Antibody Design Against an AlpA Family Protein

The target is an AlpA family phage regulatory protein from Gluconobacter, or possibly one domain of it.

Target sequence: MFEMSETLDQLLTAQEVAGKLRTTQSNLYRKIKAGRFPAPIQLSVRCVRWRESDVVRWLNSLPTSAPSEADLETA

Starting antibody Fv: VH: QVQLQQSGAELVRPGTSVKVSCKASGYEFEYYPMQWIKQRPGQGLEWIGVIKPANGLIDYNANFKGKATLTADKSSSIVYMQLSSLTSDDSAVYFCARDLSDPIPALAYWGQGTTLTVSS VL: DVVMTQTPLSLPVSLGDQASISCSSSQSLLDSDGNTQLHWYLQKPGQSPKLLIYKVSNRASGVPDRFSGSGSGTYFTLKISRVEAEDLGVYFCSQSVQLPETFGGGTKLEIK

A model of the two together, with the target as the first chain:
Amino acid sequence: MFEMSETLDQLLTAQEVAGKLRTTQSNLYRKIKAGRFPAPIQLSVRCVRWRESDVVRWLNSLPTSAPSEADLETA
Amino acid sequence: QVQLQQSGAELVRPGTSVKVSCKASGYEFEYYPMQWIKQRPGQGLEWIGVIKPANGLIDYNANFKGKATLTADKSSSIVYMQLSSLTSDDSAVYFCARDLSDPIPALAYWGQGTTLTVSS
Amino acid sequence: DVVMTQTPLSLPVSLGDQASISCSSSQSLLDSDGNTQLHWYLQKPGQSPKLLIYKVSNRASGVPDRFSGSGSGTYFTLKISRVEAEDLGVYFCSQSVQLPETFGGGTKLEIK
Repeated sequence: MFEMSETLDQLLTAQEVAGKLRTTQSNLYRKIKAGRFPAPIQLSVRCVRWRESDVVRWLNSLPTSAPSEADLETA
Repeated sequence: QVQLQQSGAELVRPGTSVKVSCKASGYEFEYYPMQWIKQRPGQGLEWIGVIKPANGLIDYNANFKGKATLTADKSSSIVYMQLSSLTSDDSAVYFCARDLSDPIPALAYWGQGTTLTVSS
Repeated sequence: DVVMTQTPLSLPVSLGDQASISCSSSQSLLDSDGNTQLHWYLQKPGQSPKLLIYKVSNRASGVPDRFSGSGSGTYFTLKISRVEAEDLGVYFCSQSVQLPETFGGGTKLEIK
């Protein structure tokens, strides 16, 4: 895997992740507790980071609010 | 609102052990590390260690390794600090404290303190 | 360990005076994320320490704007533009760039 890039993935703080999702750190942790957001990497007792690629992958896995195929059929 | 409520004052004999508690409320307890600070009169503030309740990871100040033991109970939102083999040097006020946020490790929330007196 | 040195140890003032407290560190307080992890606390008699300033110059919630922090590298200053009675107590600087976290020895702000 690392041979494909030679570059480490960007690591994000909880503040940066919450900012990118336009939410709060409290809400972010509620999502993690509920299993609805990827858990961070634990670098040390006080330091957690998310790989940007994991956050992007999670975002891309969410449904859009676009109408279903059935709804578009009548248009 | 974040609140940290500590157990009451302790008067103990040398050579014994004591367990101080810190009950947290108002935030997602398990995801924020909890730190412990010692304050002796005239000696200022001394960092003891930190525990992350979610996974039980701990870091100790080398000066307190073997003296202090940190544990957490996620179900009750309580962190404990046990001090062993007590001497008069352990007489102090002990605080639990939590950081402001990630990545701001500034101690924004403090318990009221627990006074420990070791009578020799 | 990072050594934090505060001056003065005692700072007698009259109400309304400007007060200035210095803090120096034995090494840079810049962390790998580009943040300078230098913080200031006030401890009033019989109370827990209270965060005043984080990351050199950011006032914590509820802290009056007469408190300001500055500095860079290894030298930092806390200023109080007009001292009020509620400002009396012991001020501590601290670093949290590496463990163990360490604190300055304190500066007692008191009425002369």

The site spans helix residues A14, Q15, Q25, S26, Y29, R30, I32 and K33, strand residues Q42, V48 and R49, and loop residues T13, V45 and R46. Target residues carry no prefix, while H: and L: mark the antibody's heavy and light chains, each numbered sequentially.

All structures and binding effects here are computed rather than measured, so they may be mistaken. Each mutant is made from, and compared with, the best design so far, called the incumbent.

What does H:P33G + H:D59S + H:D102G do? The modelled interface deteriorates sharply, and the starting design stays. Originally, H:P33 rests against R46 and H:D59 against V45. H:D102, in CDR-H3, forms a salt bridge with R49, contacts A14 and hydrogen-bonds to its backbone, and uses its own backbone to bond with Q25. The mutant cannot be placed reliably. Lost side chains and glycine's flexibility are plausible causes, though no single edit can be blamed.

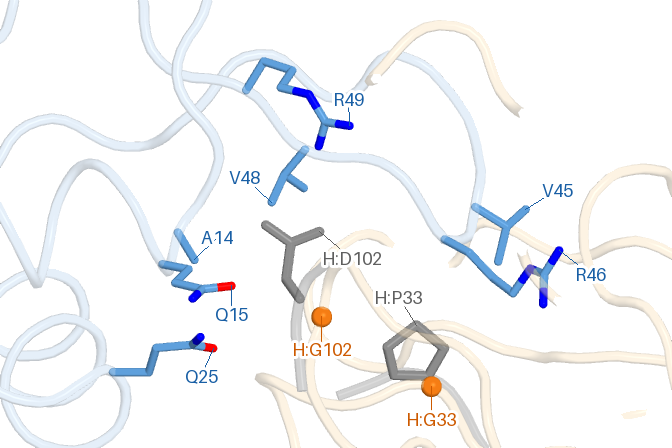
H:D102G and H:P33G overlaid on the earlier pose near A14, Q25, R46 and R49, with old side chains gray, new ones orange and target residues blue. In every panel, a dashed line is a polar contact in that particular model; the text follows the consensus of the predictions, so the two can differ.

How does H:P103M fare? It is expected to reduce affinity and is dropped. The proline lies against T13 and Q15, whereas the methionine mutant has no dependable binding position. Proline restricts the backbone, so it may help hold CDR-H3 in shape.

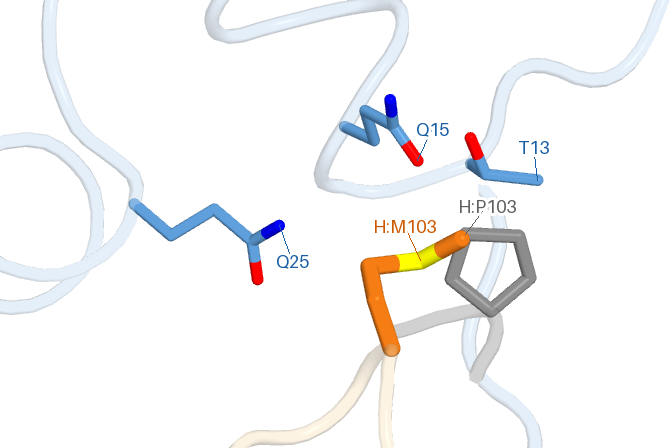
H:P103M with target residues T13, Q15 and Q25.

What about H:L57F + H:S101L + L:L99Y? By the model, this mutant is less likely to bind, so the incumbent stands. H:L57 contacts Q42 beforehand, while H:S101 only grazes Q25 and L:L99 brushes R46. Each edit adds bulk beside a polar residue, which may fit poorly, but the new arrangement is too uncertain to tell.

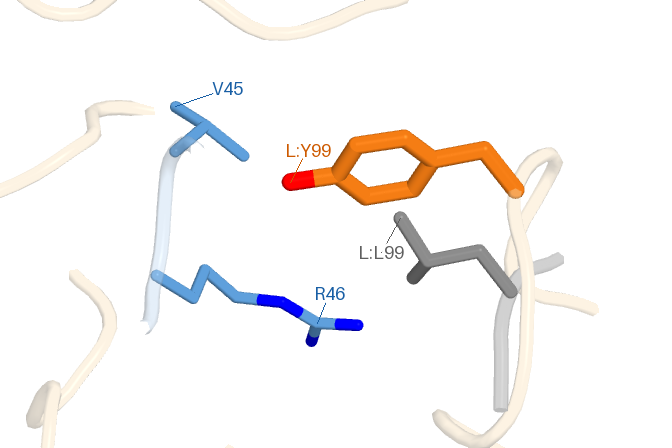
L:L99Y with target residues V45 and R46.

What follows from H:Y31W + H:Q35E + H:D102E? The modelled interface deteriorates, and none of the edits is kept. In the incumbent, H:Y31 lies against Y29, I32 and K33, H:Q35 meets R46, and H:D102 links A14, Q25 and R49. No trustworthy pose emerges afterwards. The larger ring at H:31 or the longer acid at H:102 could upset a close fit despite the similar chemistry.

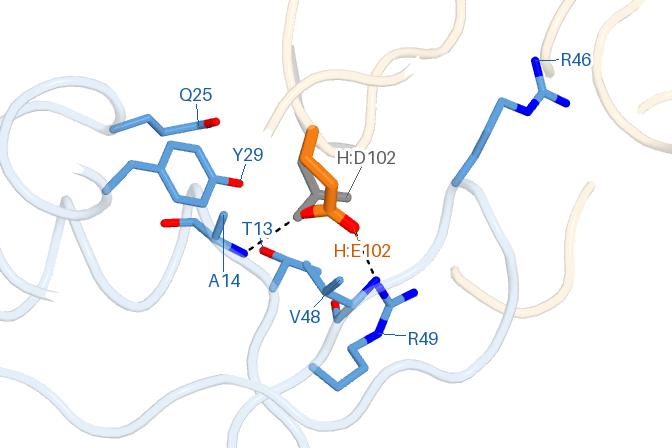
H:D102E amid target residues including A14, Q25, Y29 and R49.

How does H:S101Y + H:P103L + L:L99F compare? It is expected to reduce affinity greatly and is discarded. Aromatic rings replace residues that lightly touch Q25 and R46, and the proline against T13 and Q15 is removed again. The new contacts cannot be read with confidence, although H:P103M suggests that losing the proline contributes.

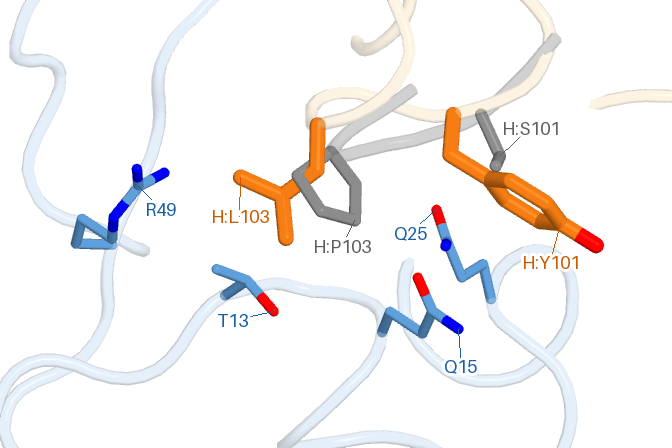
H:P103L and H:S101Y with T13, Q15, Q25 and R49.

What happens with H:Y31F + L:Q98K + L:L99N? The modelled interface improves, and this mutant becomes the incumbent. H:F31 sheds the tyrosine hydroxyl but still packs against Y29, I32 and K33, whose ring and hydrocarbon portions suit a nonpolar partner. L:K98, like the glutamine before it, has no lasting target contact, and L:N99 skims R46 as the leucine did. H:D59 loses its packing against V45. These contacts do not explain the gain, so the edits share the credit.

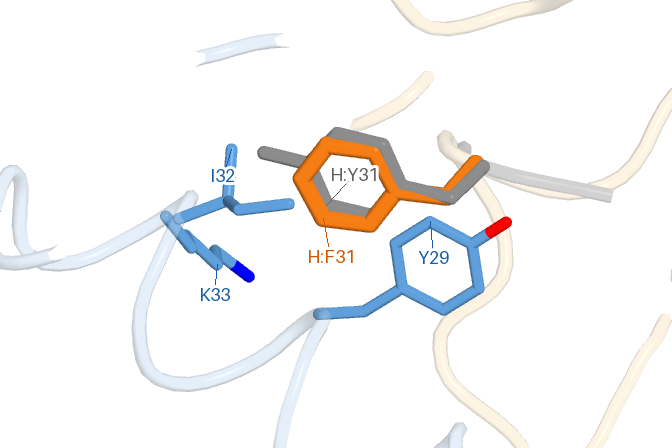
H:Y31F beside Y29, I32 and K33.

What is the effect of H:E28I? Predicted affinity is essentially unchanged, and the glutamate stays. Isoleucine gives up the salt bridge to R30 but preserves packing against Y29 and R30, while H:E30 gains packing against K33. Nonpolar contact can apparently compensate for the charge pair here.

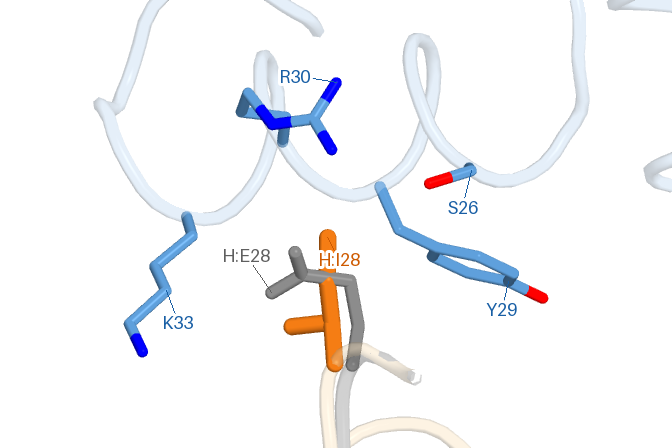
H:E28I with S26, Y29, R30 and K33.

And H:S101D? This edit is expected to enhance affinity and is carried forward. Where serine hardly reached Q25, aspartate settles against it, although H:Q35 loses a hydrogen bond to R46. A small acid plausibly suits both the polar glutamine and the positive charge of the wider site, though it forms no salt bridge in the model.

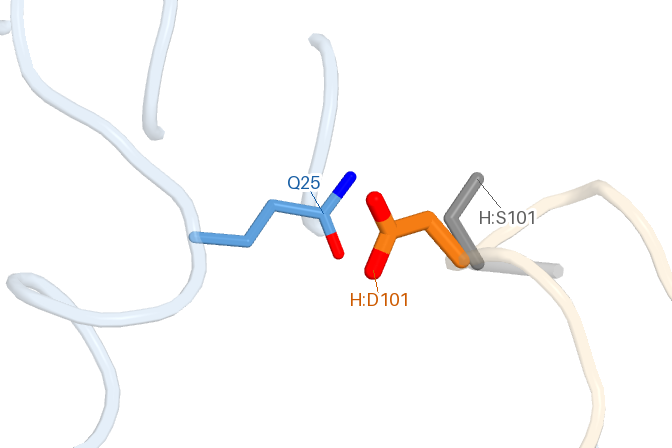
H:S101D next to Q25.

Where does H:V50Y + H:N55Y + H:P105Q lead? The mutant is far less likely to bind, by the model, and is set aside. H:Y50 retains valine's contacts with V45 and R46, but H:Y55 trades a hydrogen bond to Q42 for packing. H:Q105 contacts R46 and makes a backbone hydrogen bond to it, where proline only grazed it.

Elsewhere, H:K52 stops packing against Q42 and gains a bond to the V45 backbone, H:Q35 loses its packing against R46, H:P33 reaches V45, and H:E28 pairs with K33. The bulky rings may disturb the fit around Q42 and R46 more than the added contacts can repay.

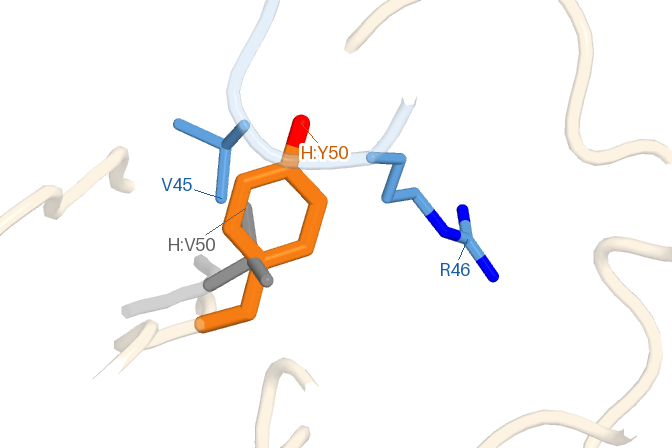
H:V50Y beside V45 and R46.

What comes of H:E28D + H:D59E + H:D102G? The modelled interface deteriorates severely, leaving the incumbent in place. The acid paired with R30 is shortened, the one brushing V45 is lengthened, and the one engaging A14 and R49 disappears. No reliable pose results. Both mutants containing H:D102G fare very badly, which implicates that edit without isolating it.

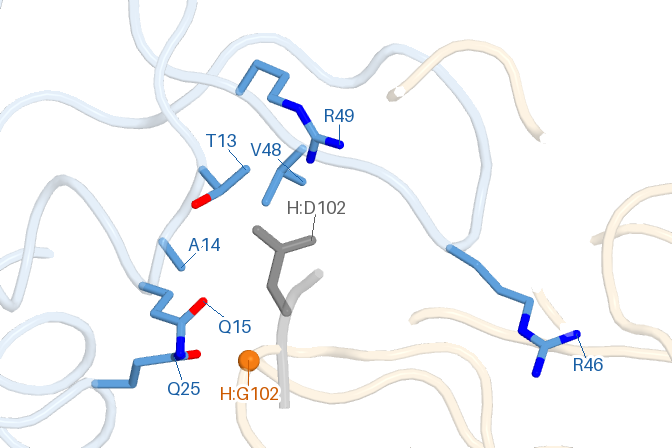
H:D102G overlaid on the earlier pose, with target residues including A14, Q25 and R49.

What does H:E30D change? A large reduction in affinity is expected, so the glutamate is retained. H:E30 makes only glancing contact with K33 in this incumbent, and the shorter aspartate finds no steady partner. The antibody shifts: H:E28 loses its packing against Y29 and R30 and its salt bridge, while H:P33 meets V45, H:L57 meets S44, and H:D59 bonds to the V45 backbone. Glutamate's reach may help keep CDR-H1 aligned with the helix, even when its own contact looks minor.

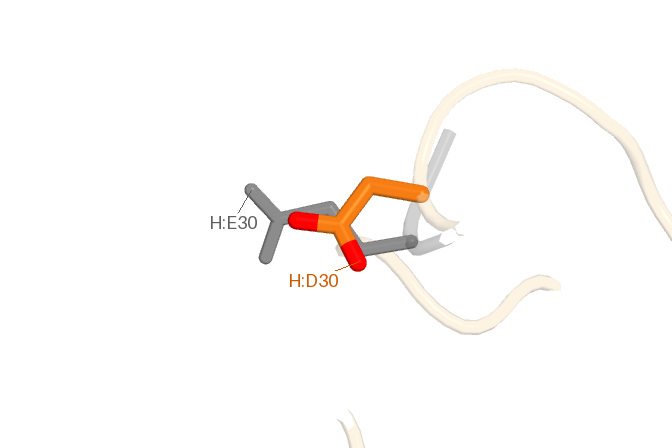
H:E30D, with the old binder laid onto the new pose and no target residue near enough to draw.

How about H:E28Q? The model makes it less likely to bind, and it is not adopted. Glutamine keeps neither the R30 salt bridge nor the packing against Y29 and R30. The pose moves, gaining the same S44 and V45 contacts as with H:E30D, and H:F31 leaves Y29, I32 and K33. Since uncharged isoleucine is tolerated, charge loss alone cannot explain this. Perhaps the position needs either an acid or a hydrophobic side chain to stay on the helix.

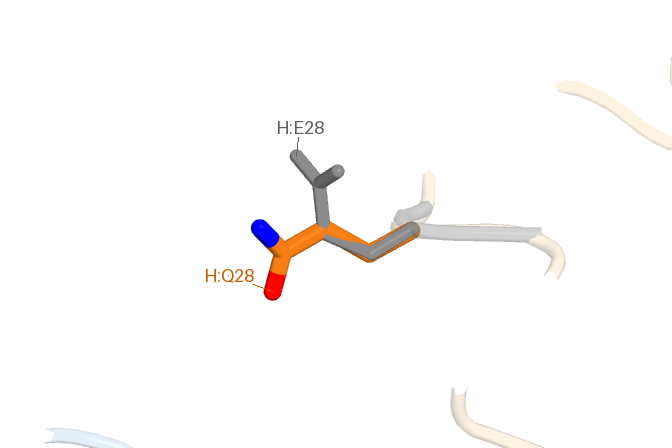
H:E28Q, with the old binder superimposed on the new pose and no target residue within drawing range.

What results from H:A54L + H:I58T + H:P105R? This combination is expected to enhance affinity and becomes the incumbent. Position H:54 has no stable target contact before or after, and H:58 still just skims V45. H:R105 packs against R46, which proline scarcely touched, but also brings positive charge close to R49. The added packing may outweigh that repulsion, though the other edits could contribute indirectly.

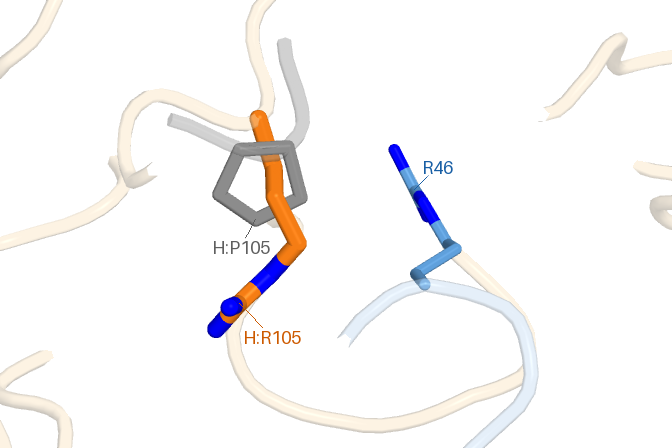
H:P105R alongside R46.

How does H:D102Q + H:P103Q + L:N99W turn out? The modelled interface deteriorates greatly, and the edits are rejected. H:Q102 keeps the A14 packing and the backbone bond to Q25, and adds packing and a hydrogen bond with Y29. However, it loses the R49 salt bridge and the bond to the A14 backbone. H:Q103 retains proline's contacts and adds hydrogen bonds to Q25 and the Q15 backbone.

L:W99 presses against R46, which asparagine only brushed, as H:Q35 and H:V50 lose their packing there. H:E28 gains a salt bridge to K33, H:P33 meets V45, and H:R105 is no longer close to R49. These gains seemingly cannot offset the missing aspartate, the freer loop or the rearrangement around R46.

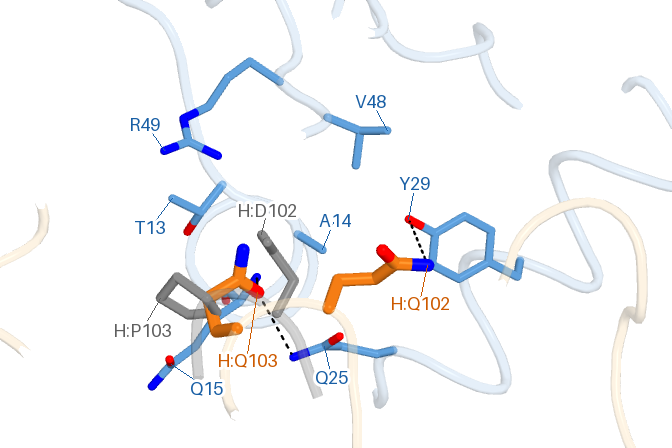
H:D102Q and H:P103Q among target residues including A14, Q15, Q25, Y29 and R49.

What does H:E30Y + H:D101F + L:S96G bring? By the model, binding becomes much less likely, and the incumbent holds. H:E30 forms a salt bridge with K33 in this incumbent, whereas tyrosine makes no lasting contact. H:F101 touches Q15 as well as Q25 but lacks aspartate's charge. L:G96 gives up a faint contact with R46, H:Q35 loses its packing there, and H:R105 again parts from R49. Removing acids that face a basic site is a likely cause, consistent with the single edits at H:30 and H:101.

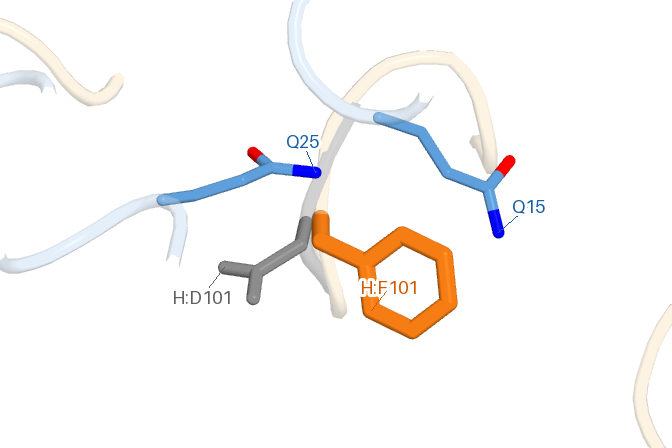
H:D101F with Q15 and Q25.

The best design overall carries H:Y31F + H:A54L + H:I58T + H:S101D + H:P105R + L:Q98K + L:L99N. Its interface is confidently predicted, and by the model it is far more likely to bind than the starting antibody.

Final sequence: VH: QVQLQQSGAELVRPGTSVKVSCKASGYEFEFYPMQWIKQRPGQGLEWIGVIKPLNGLTDYNANFKGKATLTADKSSSIVYMQLSSLTSDDSAVYFCARDLDDPIRALAYWGQGTTLTVSS VL: DVVMTQTPLSLPVSLGDQASISCSSSQSLLDSDGNTQLHWYLQKPGQSPKLLIYKVSNRASGVPDRFSGSGSGTYFTLKISRVEAEDLGVYFCSQSVKNPETFGGGTKLEIK

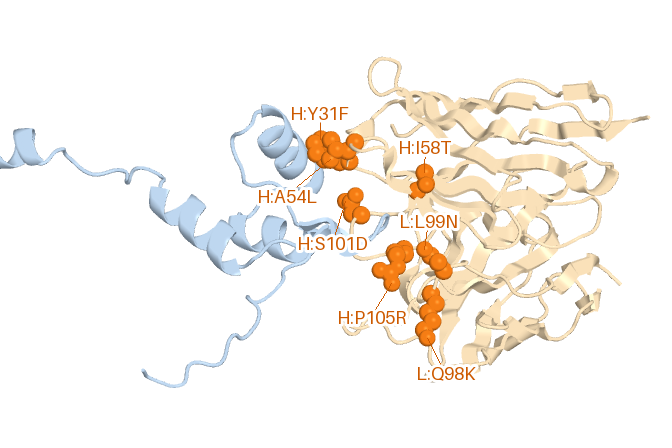
The whole final complex, with the target pale blue, the binder pale orange and side chains that differ from the start as orange spheres.

What, then, does this target want from a binder? The predictions favor well-placed acids facing its basic residues: H:E30 at K33, H:D102 and L:D33 at R49, and H:D99 and L:E101 at R46. Along the helix, they favor glutamate or isoleucine at H:28 against Y29 and R30, with the rings of H:F31 and H:Y32 on Y29. In CDR-H3, they favor aspartate at H:101 beside Q25 and proline at H:103 against T13 and Q15. H:K52 and H:N55 supply hydrogen bonds to Q42, while H:P33, H:Q35, H:V50 and H:R105 pack around R46.

The predictions argue most directly against aspartate at H:30, glutamine at H:28 and methionine at H:103. Combined edits also suggest avoiding replacement of H:D102, large hydrophobic residues at H:101, and aromatic rings crowded around Q42 and R46. Additional contacts bring no predicted benefit in the mutants that also disrupt this existing network.